Target, the hydrogenase maturation protease from Chloroflexota: MLRLCNPYVAGPDASGGDDLRGRRQHDRAPETVMKTLVLGLGNPILSDDGVGVRVAEAVRASLPPDVPIDVCELSVGGLRLMEHMLGYERVILIDAVQPGDAEPGTFRRLSYAELACLGPTQHMTCTHDTSLVTALEMAQRMALPVPREIIVYAIGVQDVESFGEDLTPAVARALPRILEAVLQELNISTQKEETHGLT

Starting design, an 82-residue minibinder: SKSRLEQIEEVEEVMIRIFKKIIEILKERGASDKTLDRVRKKQEALEEFFDEYKEEVEDHDDDDEEFDVEEFFQEFKEKFFQ

Here is the predicted structure of the unmutated complex.
């Protein structure tokens, strides 16, 4: 049982919107602007394959109350991953790169366009599934409500096969930097006491 | 491992759930009955596509072939988007 998010938190559009896009600026009330999902991907009992889950847990612990940000941990890909994205305007995926494809403890921020251009030489454990990109393309062509922004934090790891909940030392040491990058993406202060006025 | 028909049915189940979630989202956003009907008709067309696709698989000695999700989506795109 790995589903920990509520994917349908979007508020209603109270007036007579007639399509999925093309809203006037006055129709962009705050309840339509900020639905964000953070997805930590991977298997938390396979060493570094749990890194996305660990970052997501840290993000959840760092969120102030009452923000429109949902956090979910999943070990699914492809079409099932798309199913979880529905209802969000922005989705941030946190996933491991297969060992050997990136230096352990490094990470890259990829846009959807960059993700869609990846060939088979860049292997991620959950987001590598080409059926996700195909499914999103089809949904756009059908004019269905897909996220407007999809961002992937691709984390270099060392060991995704050993049974265990602990991250390898290099990956464990990288967690604070990865967490800080994701929180900055979300515009969440990394200092709880004194940063409320930062803009 | 899973048969080709079982894999197709799993994809069908996910796609139907996706449409149901989309309809719920659109209702929550106040979409008109016209917009909801348009999406429901796309869901019905999807269900018909899967019925025909599964009949072709059942009609066969192709049951041992692996389900190719990319080939499926290409065929679906060709039939729905011209």
């Amino acid at each position: 049982m790995l589903r920990l998010c509520n994917p349908y938190v979007a508020g209603p559009d109270a007036s007579g919107g007639d399509d999925l896009r093309g809203r006037r600026q006055h129709d962009r009330a705050p309840e339509t602007v900020m639905k964000t999902l953070v997805l930590g991907l991977g298997n938390p009992i396979l060493s570094d394959d749990g890194v996305g889950v660990r970052v997501a847990e840290a993000v959840r612990a760092s969120l102030p109350p009452d923000v429109p940000i949902d956090v979910c941990e999943l070990s699914v890909g492809g079409l099932r991953l798309m199913e979880h994205m529905l209802g969000y305007e922005r989705v941030i995926l946190i996933d491991a790169v297969q060992p050997g494809d990136a230096e352990p403890g490094t990470f890259r921020r990829l846009s959807y366009a960059e993700l869609a251009c990846l060939g088979p030489t860049q292997h991620m454990t959950c987001t590598h599934d080409t059926s996700l990109v195909t499914a999103l393309e089809m949904a756009q062509r059908m004019a269905l409500p897909v996220p407007r922004e999809i961002i992937v934090y691709a984390i270099g790891v060392q060991d995704v096969e050993s049974f265990g909940e602990d991250l390898t030392p290099a990956v464990a040491r990288a967690l604070p930097r990865i967490l800080e990058a994701v929180l900055q993406e979300l515009n969440i202060s990394t200092q709880k006491e004194e940063t409320h006025g930062l803009t | 491992s899973k048969s080709r028909l079982e894999q197709i049915e799993e994809v069908e189940e996910v796609m139907i759930r996706i449409f149901k979630k989309i309809i719920e989202i659109l209702k929550e956003r106040g979409a008109s009955d016209k917009t909801l009907d348009r999406v429901r008709k796309k869901q019905e067309a999807l269900e018909e596509f899967f019925d025909e696709y599964k009949e072709e698989v059942e009609d066969h000695d192709d049951d041992d072939e692996e389900f190719d999700v990319e080939e499926f989506f290409q065929e679906f795109k060709e039939k729905f988007f011209q």

All structures and effects described here are computed predictions for the binding interface, not measurements.

## Mutant 1: R17→A

R17→A is computed to be strongly unfavorable. In the starting design, R17 on the binder's first helix lies against target E83 and forms a salt bridge with it, despite the like charge of target R80 nearby. Alanine offers neither the charge nor the reach, and the mutant cannot be placed reliably on the target. The bridge probably matters more than the repulsion. The starting design remains the current lead.

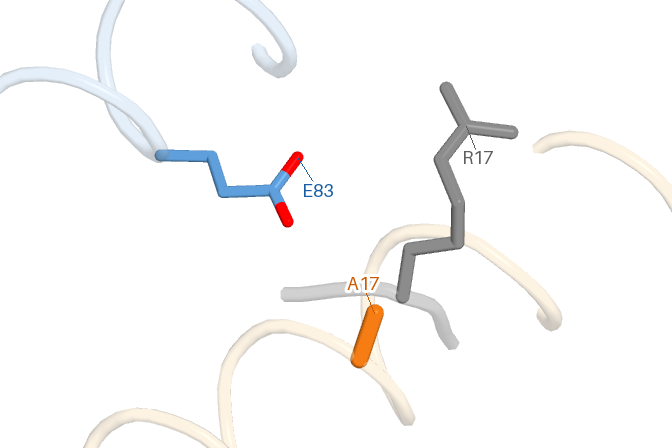
R17→A beside target E83, with the old side chain gray, the new one orange and target residues blue. Here and below, any dashes link polar atoms that lie close in one sampled model; the text goes by what most predictions agree on, which may be fewer bonds.

## Mutant 2: F81→L

With F81→L, predicted affinity rises. F81, at the end of the binder's third helix, rests on target R141 and M142; leucine keeps both and also reaches M138. The binder shifts, bringing its I18 against target M82, its E70 against T130 and its Q74 against T134. A branched aliphatic side chain may settle among the methionines more easily than a rigid ring, allowing a better fit elsewhere. This mutant becomes the current lead.

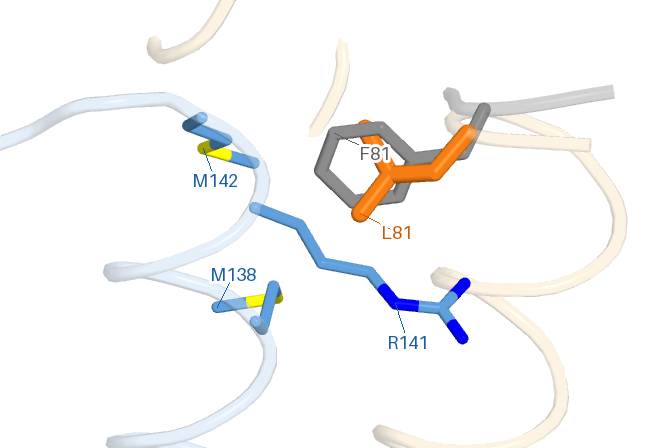
F81→L with target M138, R141 and M142.

## Mutant 3: I18→A + F73→E

I18→A + F73→E is expected to be a much weaker binder. In the current lead, I18 on helix 1 meets target M82, E83 and L86, while F73 on helix 3 covers target L79, T134 and M138. Alanine removes most of one hydrophobic side chain, and glutamate replaces the other with a charge facing largely nonpolar surface. No dependable binding arrangement emerges. Either substitution could be responsible, and neither is kept.

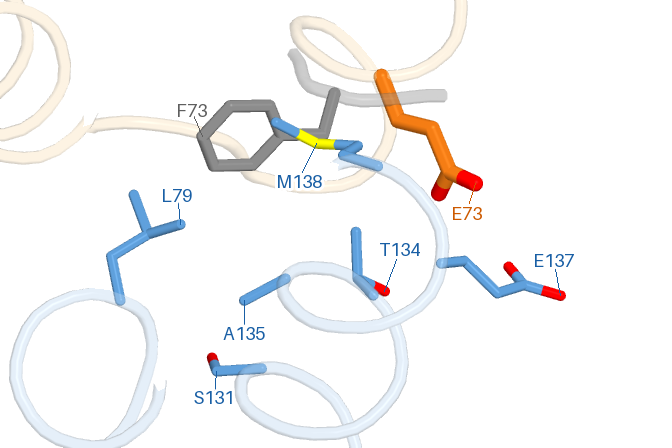
F73→E among target residues including L79, T134 and M138.

## Mutant 4: F80→Y

Predicted affinity is essentially unchanged by F80→Y. Neither ring makes a lasting contact with the target from this position on helix 3, so the added hydroxyl has no evident partner. Nearby, binder E70 trades its hydrogen bond and packing with target T130 for contact with T134, which binder Q74 leaves. The current lead stays as it is.

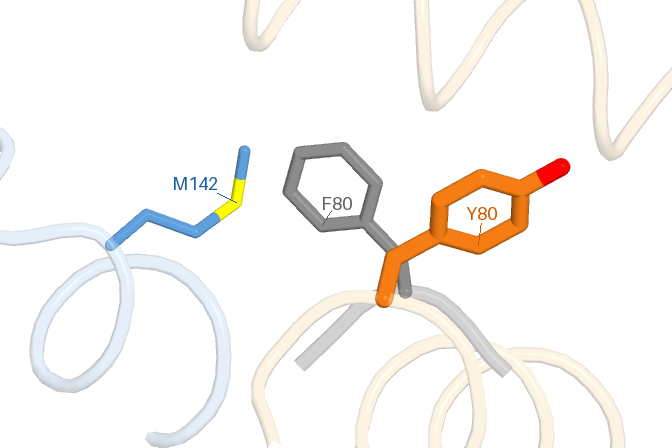
F80→Y near target M142.

## Mutant 5: R17→H

Predicted affinity falls sharply with R17→H, and the model finds no convincing complex. Histidine is polar, but it is shorter than arginine and mostly uncharged at neutral pH, making it a poor replacement in the salt bridge to target E83. Together with the alanine result, this suggests that the site calls for a long, positively charged side chain. R17 is retained.

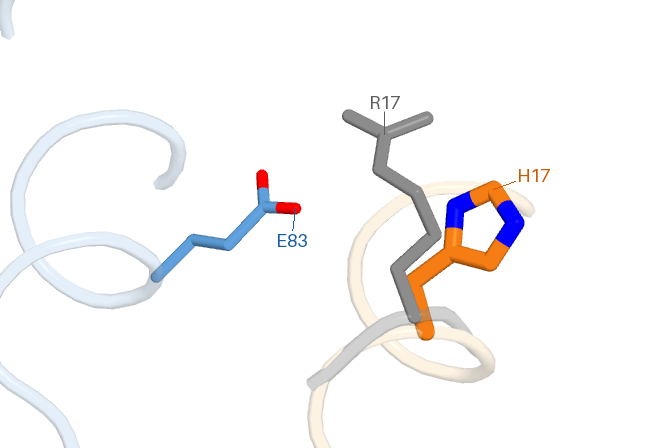
R17→H beside target E83, with the mutant overlaid on the earlier design's pose.

## Mutant 6: R17→K + I18→Y + F73→H

The combination R17→K + I18→Y + F73→H is computed to be highly unfavorable, leaving the binder's placement uncertain. Lysine keeps the charge that pairs with target E83 but lacks arginine's broad guanidinium group. Tyrosine brings a bulky ring to where I18 fits against target M82, E83 and L86, and histidine is smaller and more polar than the F73 that covers target L79 and M138. The mutant is set aside without showing whether lysine alone could serve at position 17.

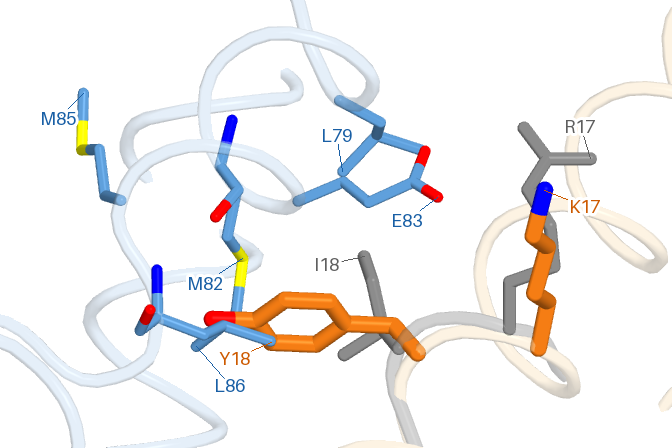
I18→Y + R17→K near target L79, M82, E83 and L86, with the mutant overlaid on the earlier design's pose.

## Mutant 7: K20→A

K20→A is expected to bind about as well as the current lead. Although position 20 belongs to helix 1, neither lysine nor alanine engages the target there. Binder L81 loses touch with target M138, at no apparent cost. Unlike R17, this positive charge seems dispensable, but the substitution brings no gain and is not adopted.

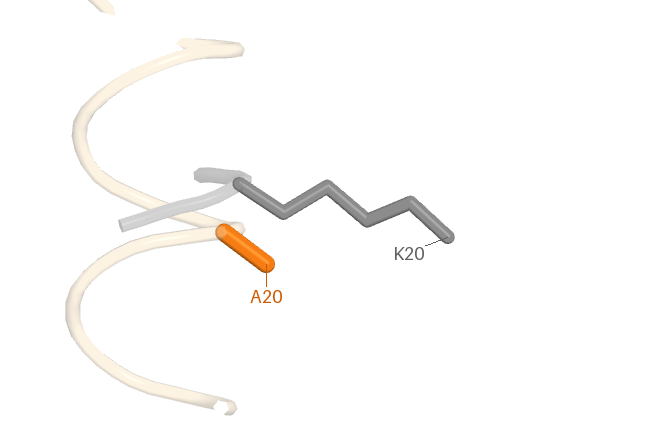
K20→A, with no target residue close enough to be drawn.

## Mutant 8: T35→F + K42→I + F80→Y

T35→F + K42→I + F80→Y is expected to be a stronger binder. On helix 2, T35 has no steady partner, whereas phenylalanine reaches target A143. Isoleucine at 42 gives up the lysine's hydrogen bond to the backbone of target M142 but still packs against that residue. Y80 stays out of contact. The binder moves somewhat, separating its F19 from target L144 and its F73 and Q74 from T134.

Because F80→Y alone was neutral, the gain plausibly comes from helix 2 presenting more nonpolar surface to target M142 and A143, though the shares of positions 35 and 42 cannot be separated. All three substitutions enter the current lead.

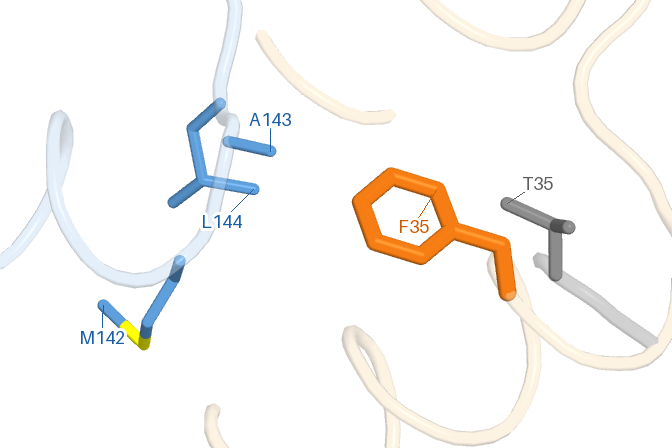
T35→F with target M142, A143 and L144.

## Mutant 9: I25→V

I25→V lowers predicted affinity. I25, late in helix 1, spans target L86 and P145. Valine, one carbon shorter, touches G87 and P145 but no longer L86. Two backbone hydrogen bonds also disappear, from binder K21 to target E83 and from binder R29 to target G87, while binder Q74 regains T134. The extra carbon may help seat the helix against the target loop so that these bonds can form. Isoleucine stays.

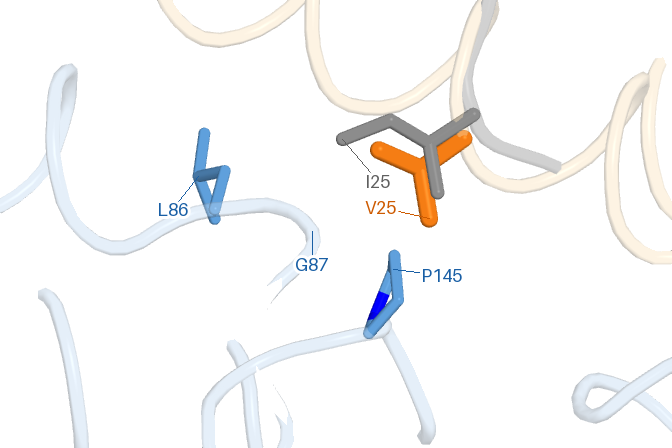
I25→V with target L86, G87 and P145, the old binder overlaid on the new pose.

## Mutant 10: I22→F + R38→G

The pair I22→F + R38→G is computed to be roughly neutral. On helix 1, phenylalanine keeps the contacts of I22 with target L86, L144 and P145 and adds A139 and V146; binder F19 also returns to L144. Position 38 has no steady target contact before or after. The wider packing may be offset by the loss of the hydrogen bond from binder R29 to target G87, or by glycine loosening helix 2. The current lead is unchanged.

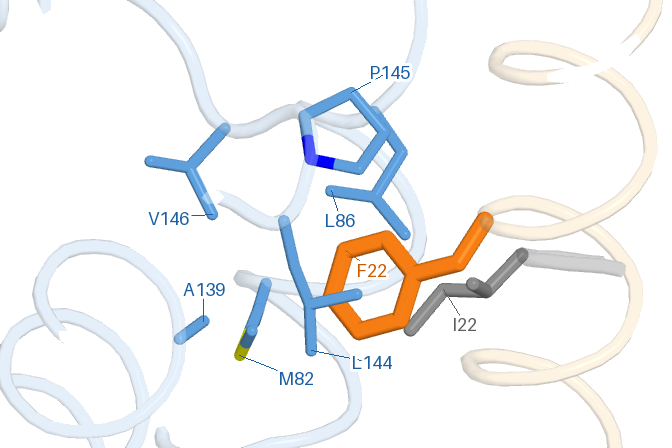
I22→F among target L86, A139, L144, P145 and V146.

## Mutant 11: I18→V + L26→R

For I18→V + L26→R, predicted affinity falls steeply, and no trustworthy pose is obtained. Valine shortens the side chain that lies on target M82, E83 and L86, while arginine puts a charge where L26 rests on the nonpolar ring of target P145. Both could weaken the hydrophobic face of helix 1, but their separate effects are unknown. Both are discarded.

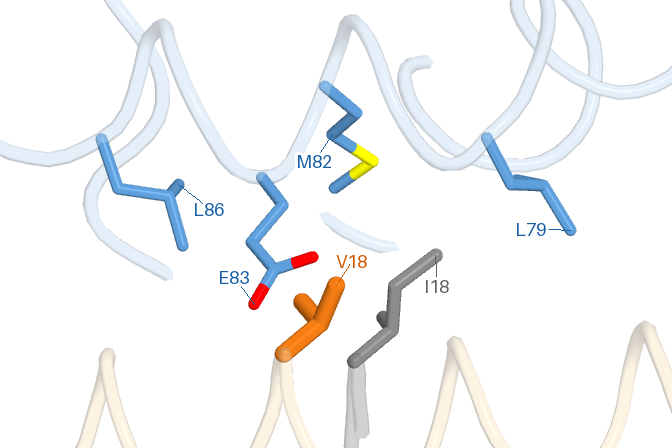
I18→V with target L79, M82, E83 and L86.

## Mutant 12: K21→E

K21→E is expected to give a far weaker binder, one with no well-defined position on the target. In the current lead, K21 on helix 1 lays its chain along target L86 and hydrogen-bonds to the backbone of E83. Glutamate cannot donate that bond, and it brings negative charge near the acidic E83 side chain. Either effect could explain the loss, and K21 is preserved.

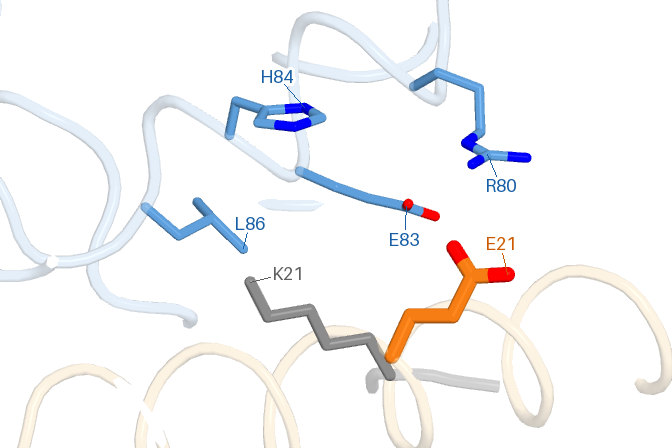
K21→E near target R80, E83, H84 and L86.

## Mutant 13: I22→A + L26→Y

I22→A + L26→Y is computed to be favorable. Alanine at 22 gives up target L86 and L144 and keeps only P145. One helical turn away, tyrosine retains the contact of L26 with P145, extends over target A143 and hydrogen-bonds to its backbone. As the pose adjusts, binder M15 and F19 meet target M142, and binder I18 meets L144. Binder F35, V39 and V69 lose their respective contacts with target A143, L144 and S131.

The smaller residue may give the larger one room and let helix 1 settle differently, although neither substitution is tested alone. The pair is carried forward in the current lead.

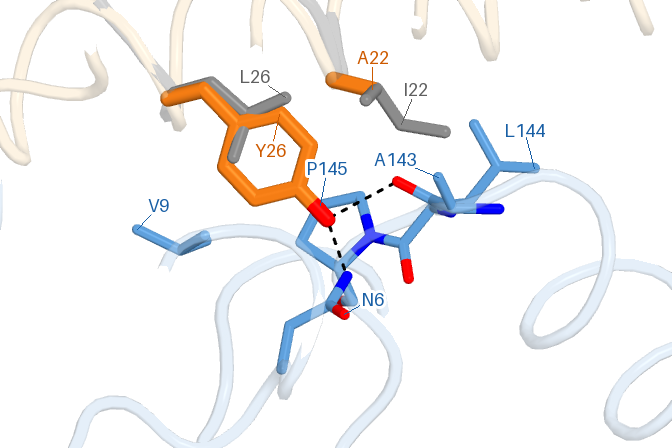
L26→Y + I22→A with target A143, L144 and P145, the old binder overlaid on the new pose.

## Mutant 14: I18→Q + K21→R + R29→Q

Predicted affinity falls with I18→Q + K21→R + R29→Q. Glutamine at 18 stays against target E83 and L86 and gains a hydrogen bond to the L79 backbone, but loses L144. Arginine at 21 only grazes target E83, H84 and L86, without the lysine's backbone bond. Glutamine at 29 lacks the bond that R29 makes to the backbone of target G87. The new polar contact apparently does not repay these combined losses, and the current lead stands.

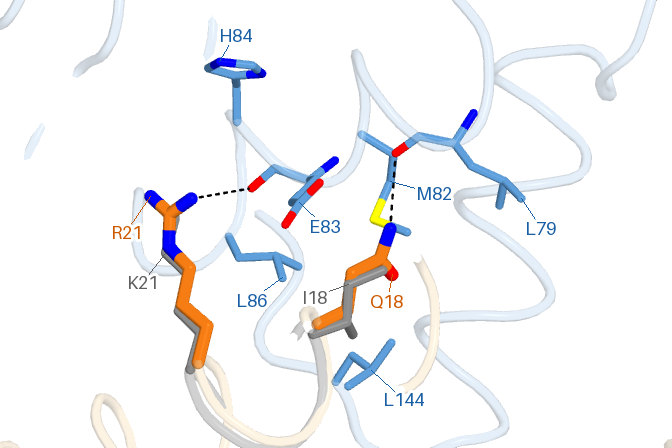
I18→Q + K21→R near target L79, E83, H84, L86 and L144.

## Mutant 15: R17→F

R17→F is computed to be very unfavorable. Phenylalanine does find packing, against target L79, M82 and E83, but the binder adopts a different pose and the salt bridge to E83 is gone. Alanine, histidine and phenylalanine differ widely in size, yet all lack a stable positive charge, which points to the ion pair as the important feature. R17 again remains.

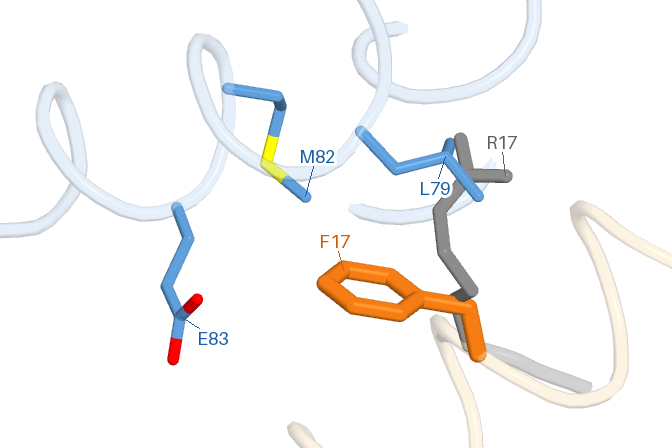
R17→F with target L79, M82 and E83, the old binder overlaid on the new pose.

## Mutant 16: R29→H

With R29→H, predicted affinity holds about level. At the end of helix 1, the hydrogen bond to the backbone of target G87 gives way to glancing contacts with target Y8 and R28. Elsewhere, binder E66 gains contact with target H128. The G87 bond therefore seems modest in value or readily compensated. The current lead keeps its arginine.

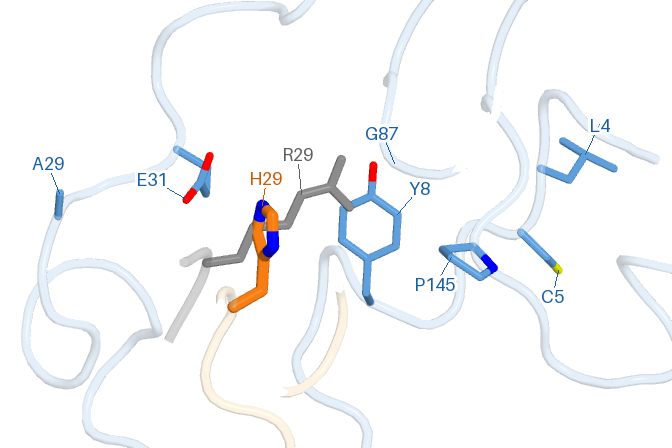
R29→H near target residues including Y8, G87 and P145.

## Mutant 17: E13→K + A22→S + E70→K

E13→K + A22→S + E70→K is expected to be a weaker binder. Position 13 has no steady target contact with either charge. Serine at 22 still touches target P145, placing a hydroxyl by a nonpolar ring. On helix 3, lysine at 70 stays against target T134 but loses the glutamate's hydrogen bond to the S131 backbone. Binder Y26 gains contact with target L144. The lost bond and the added polarity at 22 are both plausible costs, and none of the substitutions is kept.

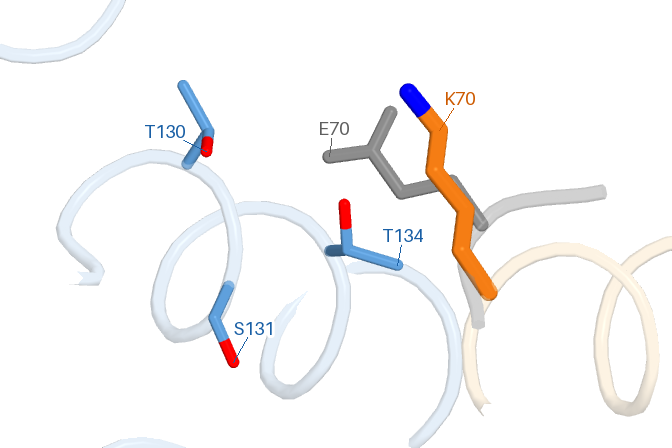
E70→K with target T130, S131 and T134.

## Mutant 18: F35→H

F35→H makes little difference to predicted affinity. In the current lead, F35 on helix 2 only brushes target Y8, V9 and A143, and histidine brushes A143 alone. With binder Y26 now lying on A143, position 35 appears peripheral enough to accept a more polar ring. F35 is left in place.

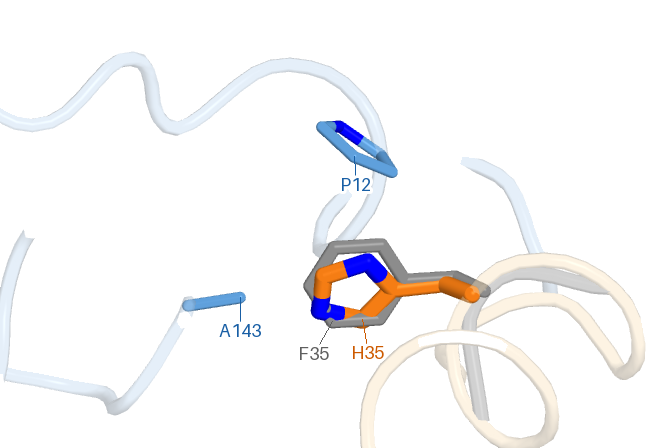
F35→H with target P12 and A143, the old binder overlaid on the new pose.

## The final design and what the target favors

The best design overall is mutant 13, which carries I22→A + L26→Y + T35→F + K42→I + F80→Y + F81→L. Its interface is modelled with confidence, and it is expected to be a much stronger binder than the starting design.

Final sequence: SKSRLEQIEEVEEVMIRIFKKAIEIYKERGASDKFLDRVRKIQEALEEFFDEYKEEVEDHDDDDEEFDVEEFFQEFKEKYLQ

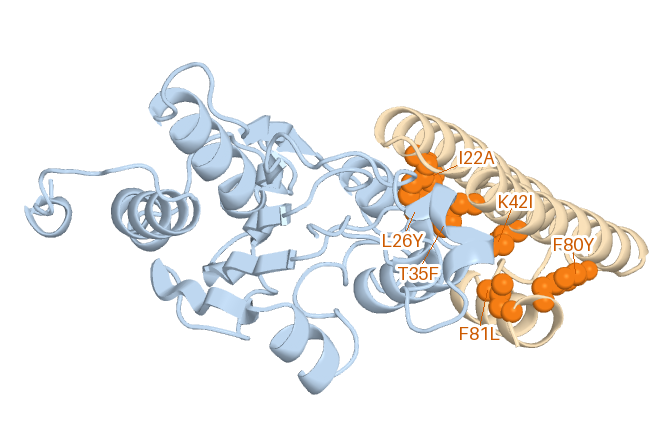
The whole final complex, with the target pale blue, the binder pale orange and side chains that differ from the start as orange spheres.

The predictions favor a broad hydrophobic face with well-placed positive charges beside target E83. The clearest requirements lie on binder helix 1: arginine at 17 for the salt bridge, lysine at 21 for the backbone hydrogen bond, and isoleucine rather than valine at 25, against target L86 and P145. A small residue at 22 paired with tyrosine at 26 suits the target's A143–P145 loop.

Binder V14, M15, I18 and F19 cover target L79, L86, M142 and L144, while I42, F73, F76 and L81 extend the packing over M138, R141 and M142. Leucine is preferred to phenylalanine at 81. I18 and F73 are best retained, since every mutant that alters them is predicted to bind more weakly, though always in company with other substitutions. Binder positions 20, 29, 35 and 80 tolerate the single substitutions tried.

The predictions argue against removing the charge at 17, reversing it at 21 or shortening the side chain at 25, and, less directly, against introducing polar or charged groups into the hydrophobic face.